User: The target is a DUF4440 domain-containing protein from Cytophagales, possibly just one domain of it: MAQSKEESEVAKAVESLKLLLVEPNQKGLEAISSKDLSYGHSNGLVEDQKTFVESLMTSKYDFVTMDLTEQTIKIVGNAAIVRHILTAKTNDAGKGPGNANIKVLQMWQKQAGGKWILIARQAVKIVA

The starting design is a 64-residue minibinder: NEKEILEDMADDFKFLKEKHKEYKEYGKVNPEVAMAFFGALRLFLKRYGKRPGVLAMVAALLNQ

Here is the predicted structure of the unmutated complex.
Amino acid sequence: MAQSKEESEVAKAVESLKLLLVEPNQKGLEAISSKDLSYGHSNGLVEDQKTFVESLMTSKYDFVTMDLTEQTIKIVGNAAIVRHILTAKTNDAGKGPGNANIKVLQMWQKQAGGKWILIARQAVKIVA
Amino acid sequence: NEKEILEDMADDFKFLKEKHKEYKEYGKVNPEVAMAFFGALRLFLKRYGKRPGVLAMVAALLNQ
């Protein structure tokens, strides 16, 4: 299926975020996200950019593996709406091994220089 | 590239040092502070621990 240039750029940004969620570094997490970030976890906790970075850098959330399926990307002006199913093995500090099975909404914004950054994310648990 | 990885490591080590300072100050009375430090240490070693000199650098930090 053909993708627009913007859809391809956003798909690459989403993949970059996935890699950072699995193997975090501070510079990468700060660069891929907005100072105005609103990052919602499936348990209802909402983090700003600083807390999002700290949570990953302290392994409060530790994704060992991550698969993104059923991904859709919709370009709306300089914004992109991304949805996917995220399945993962986790190993959060203090909790140990677990699994995630969540539906994710992401909102990306194209910056003046053409780079897409994450401005919002919300996850909800998939109930069987 | 190697230059970007070394820059990332320097920033991540600064973060680890900040968590270590908090741990030394508050770790005994605040389990979340202790957990944050050990979680940060675990990540740093997972990402960088096999690189030359990194284990010595971390050991030097921990001996402060």

Where do they meet?

Model: Binder helices 1 and 2 face the target's helix and loop residues around Val22 to Lys27, Glu54 to Asp62 and Asn91 to Gly94. Every structure and binding outcome here is a prediction from a modelled interface, not a measurement.

User: Is Ala40→Val in the binder an upgrade over the starting design?

Model: No, it's a large predicted downgrade. Ala40, on helix 2, rests against the target's Thr58, and with valine the complex cannot be modelled reliably. A branched side chain probably doesn't fit there.

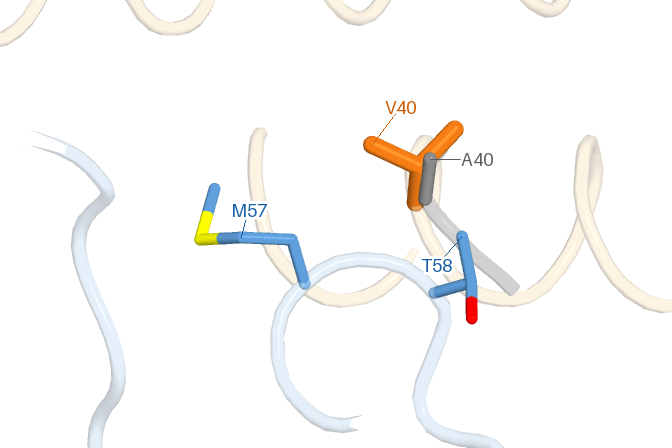
Ala40→Val beside Met57 and Thr58, with the old side chain gray, the new one orange and target residues blue. These views use one predicted model apiece and draw its polar contacts as dashes; the text counts only contacts that most of the models share.

User: How does Arg42→Ser affect recognition of the target?

Model: Predicted recognition suffers badly. From helix 2, Arg42 forms a salt bridge with the target's Asp62 and a hydrogen bond to the backbone of its Asn91. Serine, short and uncharged, likely cannot replace them, and no dependable binding arrangement emerges.

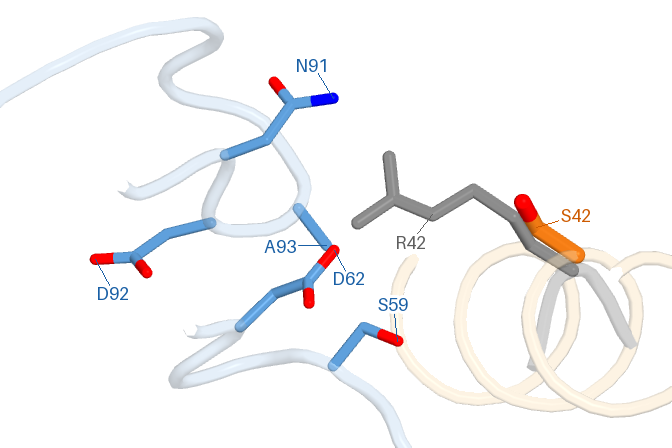
Arg42→Ser near the target's Asp62 and Asn91.

User: In what direction, if any, would Arg42→Lys move binding?

Model: Downward, in the prediction. Lysine keeps both interactions, so the contacts alone don't explain the drop. Arginine's broad guanidinium group may bridge the two partners with better geometry.

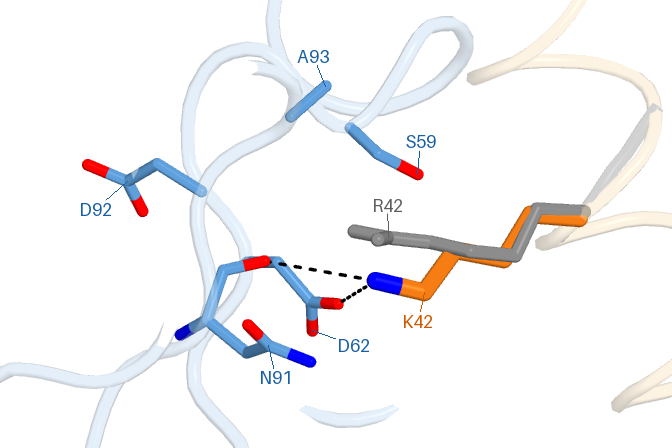
Arg42→Lys with the target's Asp62 and Asn91.

User: Characterise the binding outcome of Leu43→Lys.

Model: Predicted binding is essentially unchanged. Leu43, on helix 2, packs against the target's Pro24 and Met57. Lysine keeps those, reaches Leu56 and Ser59, and forms a salt bridge with Asp62. The cost of partly burying a charge may cancel the gains. The starting design remains the current lead.

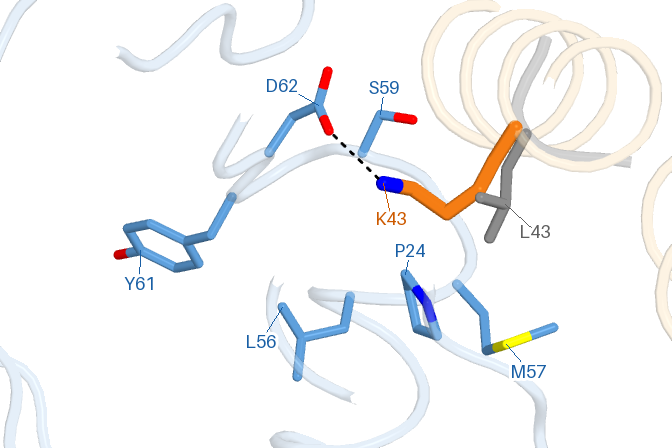
Leu43→Lys among the target's Pro24, Leu56, Met57, Ser59 and Asp62.

User: Is Lys19→Tyr an upgrade over the current lead?

Model: No, it's predicted to be a steep downgrade. Lys19, on helix 1, forms a salt bridge with the target's Glu54. Tyrosine has no positive charge to offer, which may be why the variant finds no convincing placement.

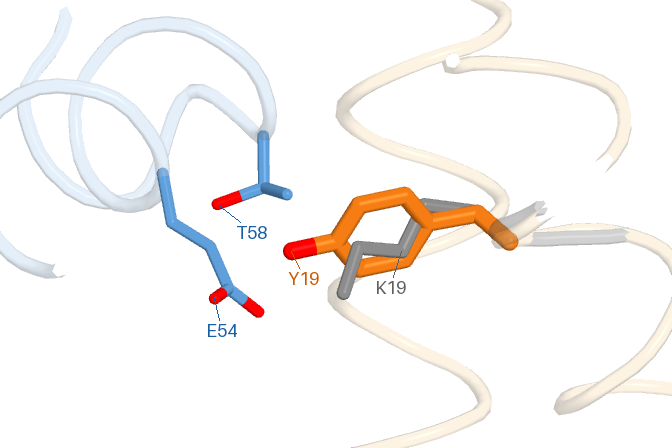
Lys19→Tyr near the target's Glu54 and Thr58, with the variant overlaid on the earlier design's pose.

User: Help me understand what Arg42→Phe does to recognition.

Model: Recognition is expected to suffer severely, and the modelled complex is unreliable. Phenylalanine's ring can neither pair with the target's Asp62 nor donate a hydrogen bond to Asn91, so bulk appears no substitute for arginine's chemistry.

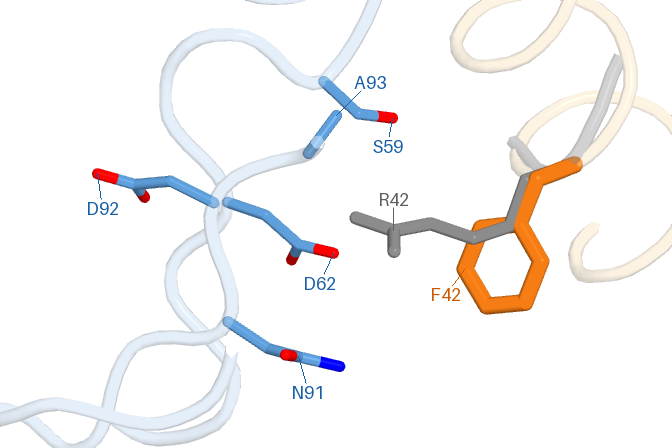
Arg42→Phe near the target's Asp62 and Asn91, with the variant superimposed on the earlier design's pose.

User: Which way, if any, would Lys19→Ala move binding?

Model: Sharply downward, by prediction, with no trustworthy arrangement. Since small alanine fares as poorly as bulky tyrosine, the likely problem is losing the salt bridge to the target's Glu54.

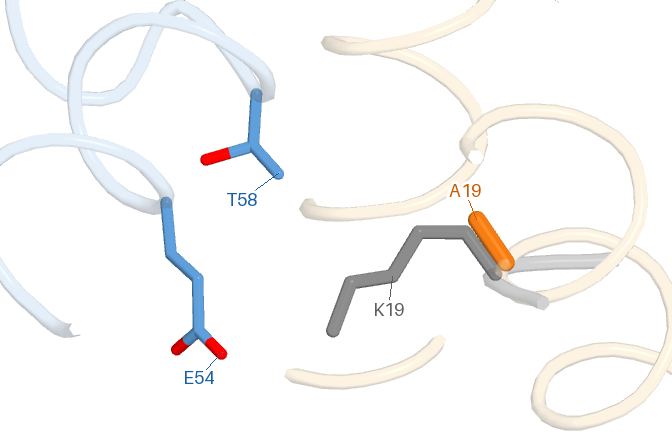
Lys19→Ala beside the target's Glu54 and Thr58.

User: Characterise the outcome of Phe15→Tyr.

Model: Impaired binding is predicted. Phe15, on helix 1, lies against the target's Met57 and Thr58, as does tyrosine. Elsewhere, binder Asp12 loses touch with Met57, while binder Lys46 gains a salt bridge to Asp62. The added hydroxyl may sit awkwardly in this largely nonpolar contact.

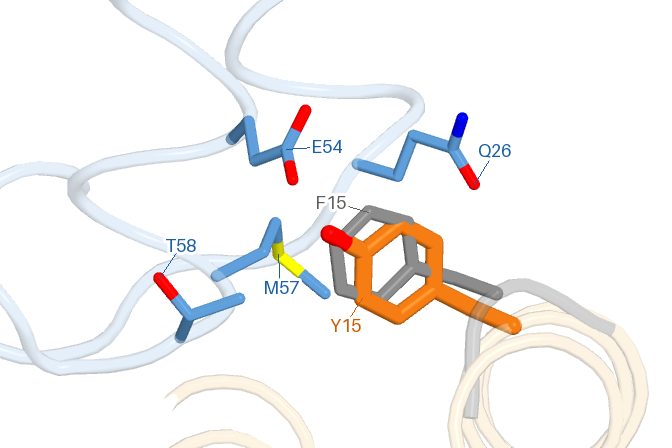
Phe15→Tyr with the target's Met57 and Thr58.

User: Would Phe15→Ser be an upgrade?

Model: No, it's a major downgrade in predicted binding. Serine makes no lasting contact, and binder Asp12 loses its packing with the target's Asn25 and Met57 and its hydrogen bond to the Gln26 backbone. Binder Lys19 newly touches Thr58, without making up the loss. The ring seems to help seat helix 1.

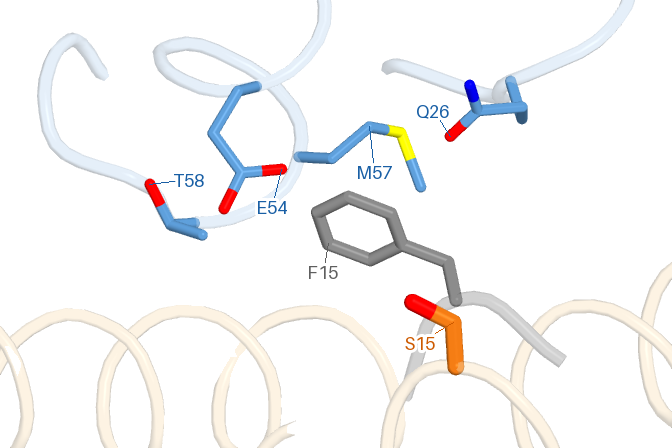
Phe15→Ser near the target's Gln26, Met57 and Thr58.

User: What is the effect of Lys19→Arg on recognition?

Model: Modelled recognition suffers. Arginine keeps the charge but loses the salt bridge to the target's Glu54 and only grazes Thr58. Binder Arg47 also stops packing against Glu23. Apparently the charge must be positioned as lysine positions it.

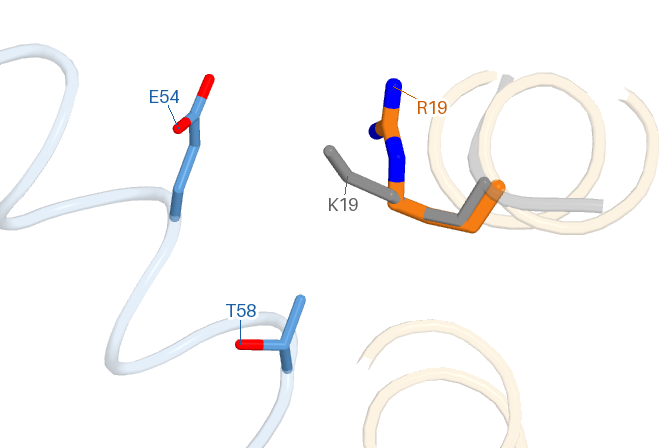
Lys19→Arg beside the target's Glu54 and Thr58.

User: Where would Gly39→Glu take binding?

Model: Far downward, according to the prediction. Gly39's backbone, in helix 2, hydrogen-bonds to the target's Ser59. Glutamate probably crowds that close approach, and no credible complex results.

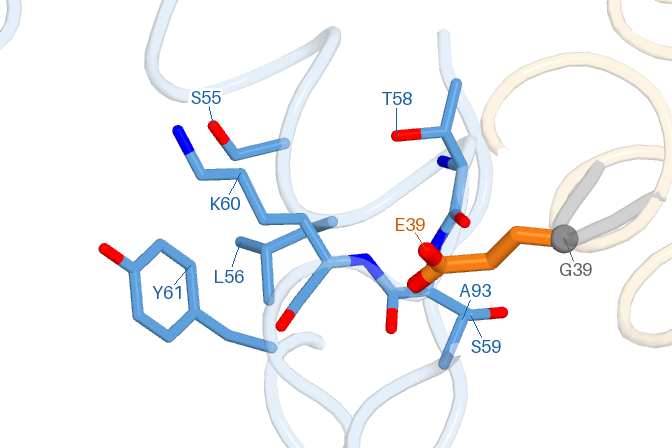
Gly39→Glu near the target's Thr58, Ser59 and Tyr61, with the variant laid over the earlier design's pose.

User: Characterise the binding outcome of Leu43→Arg.

Model: Predicted binding improves, and this variant becomes the current lead. Arginine gives up leucine's contact with the target's Met57 but keeps Pro24, forms a salt bridge with Asp62 and hydrogen-bonds to the backbones of Leu56 and Tyr61. Lysine also reaches Asp62 without benefit, so those backbone bonds plausibly make the difference.

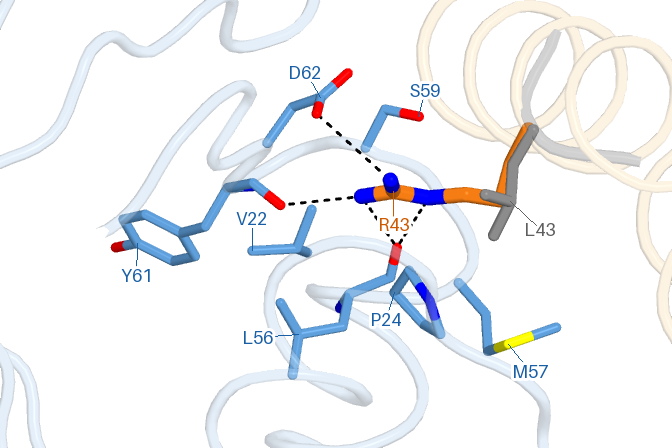
Leu43→Arg among the target's Pro24, Leu56, Tyr61 and Asp62.

User: Is Glu7→Asp an upgrade over the current lead, with its Arg43?

Model: No, it's a predicted sideways move. Glu7, on helix 1, only brushes the target's Lys27, and the shorter aspartate holds no stable contact. Binder Asp8 now touches Asn25, to no clear advantage, so Glu7 stays.

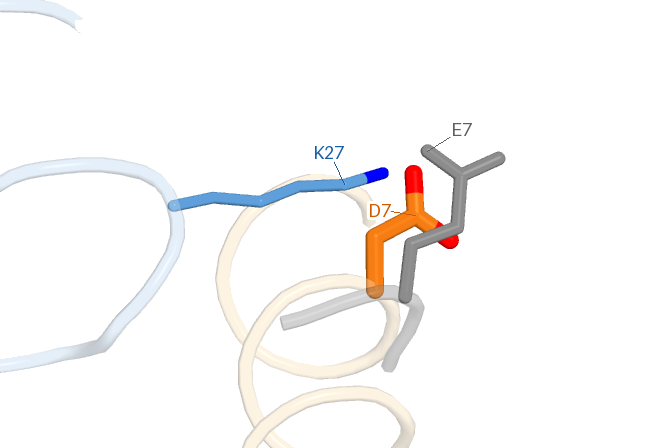
Glu7→Asp near the target's Lys27.

User: How would Glu7→Phe affect recognition?

Model: Recognition looks essentially the same in the prediction. The ring finds no consistent partner, and losing the faint contact with the target's Lys27 costs little, suggesting a peripheral position. The replacement is not kept.

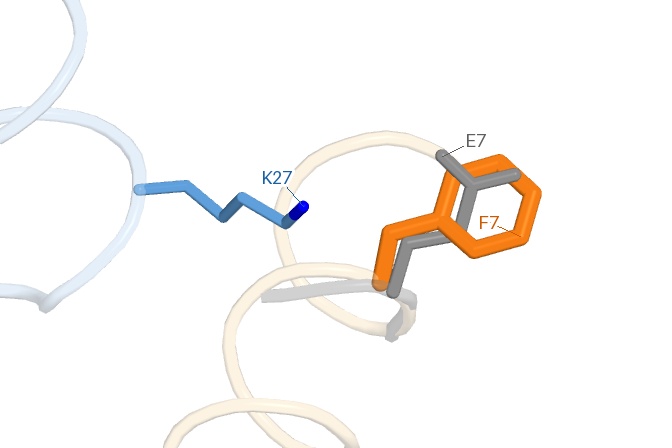
Glu7→Phe near the target's Lys27.

User: In what direction would Asp11→Val move binding?

Model: Upward, in the model. Asp11, on helix 1, just skims the target's Gln26 and Lys27, whereas valine packs against Gln26. Trading a poorly engaged charge for a compact nonpolar contact probably helps. The current lead now carries Val11 and Arg43.

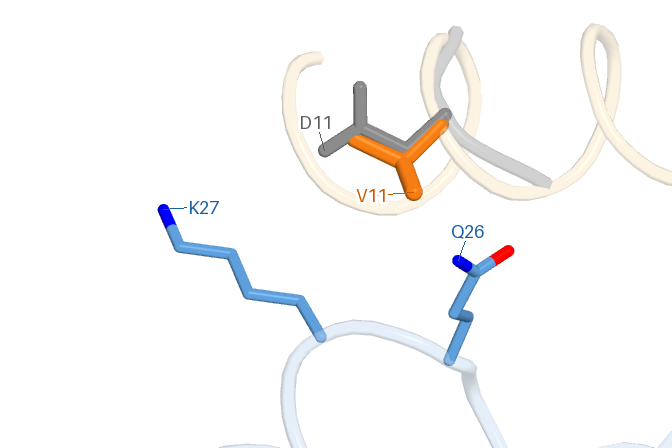
Asp11→Val beside the target's Gln26 and Lys27.

User: Characterise the outcome of Phe15→Asn.

Model: Predicted binding is heavily impaired. In the current lead, Phe15 packs against the target's Glu54, Met57 and Thr58. Asparagine sustains none of that, and binder Asp12 again loses Met57. Like serine, it seems too small and polar to stand in for the ring.

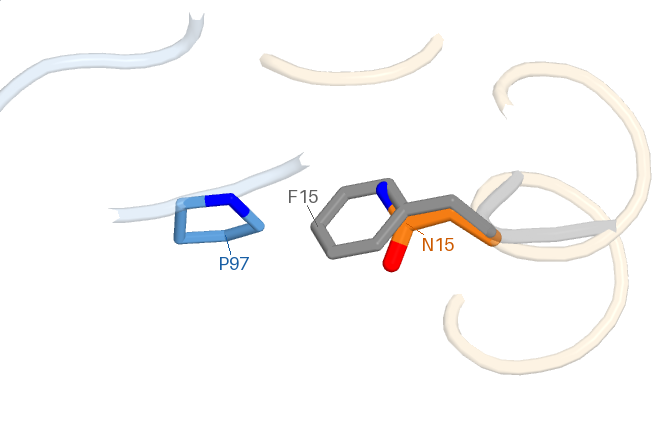
Phe15→Asn with the target's Pro97, showing the old binder overlaid on the new pose.

User: Is Ala36→Thr an upgrade?

Model: No, the prediction is a sideways move. Both residues pack against the target's Thr58 from helix 2, and binder Arg43 picks up contact with Met57 without evident benefit. There seems to be room for a slightly larger side chain, but Ala36 stays.

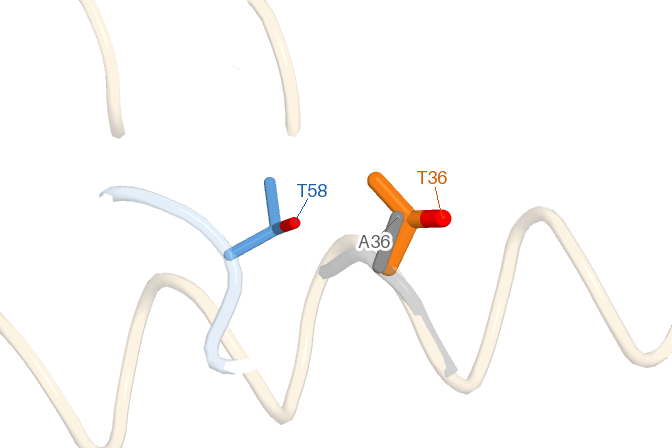
Ala36→Thr beside the target's Thr58.

User: Which design is best overall?

Model: The one carrying Asp11→Val/Leu43→Arg, which is predicted to bind far better than the start, with a confidently modelled interface: NEKEILEDMAVDFKFLKEKHKEYKEYGKVNPEVAMAFFGALRRFLKRYGKRPGVLAMVAALLNQ

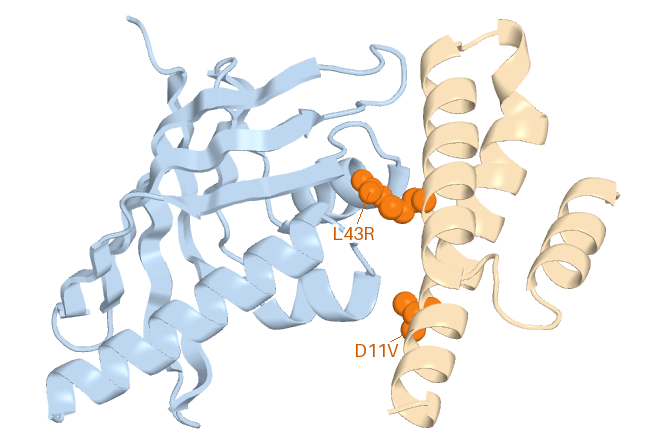
The final complex, with the target pale blue, the binder pale orange and side chains that differ from the start as orange spheres.

User: What does this target want from a binder?

Model: On binder helix 2, the predictions favor arginines at 42 and 43, both pairing with the target's Asp62 and hydrogen-bonding to its backbone. Lysine does less well at either. They also favor keeping Gly39 and Ala40 small, close against the target's Ser59 and Thr58.

On helix 1, they favor Phe15 over the target's Met57 and Thr58, Lys19 paired with Glu54, and nonpolar Val11 against Gln26. Binder Asp12, Met35 and Arg47 also make contacts, but no variant tests them. Positions 7 and 36 tolerate the replacements tried, although Glu7 does form a salt bridge with the target's Lys27 in the final model.

The predictions argue against added bulk at 39 or 40, polar groups at 15, and removing the charge at 19 or 42. Even swapping lysine and arginine at those last two positions weakens predicted binding, so the shape of a charged side chain appears to matter along with its sign.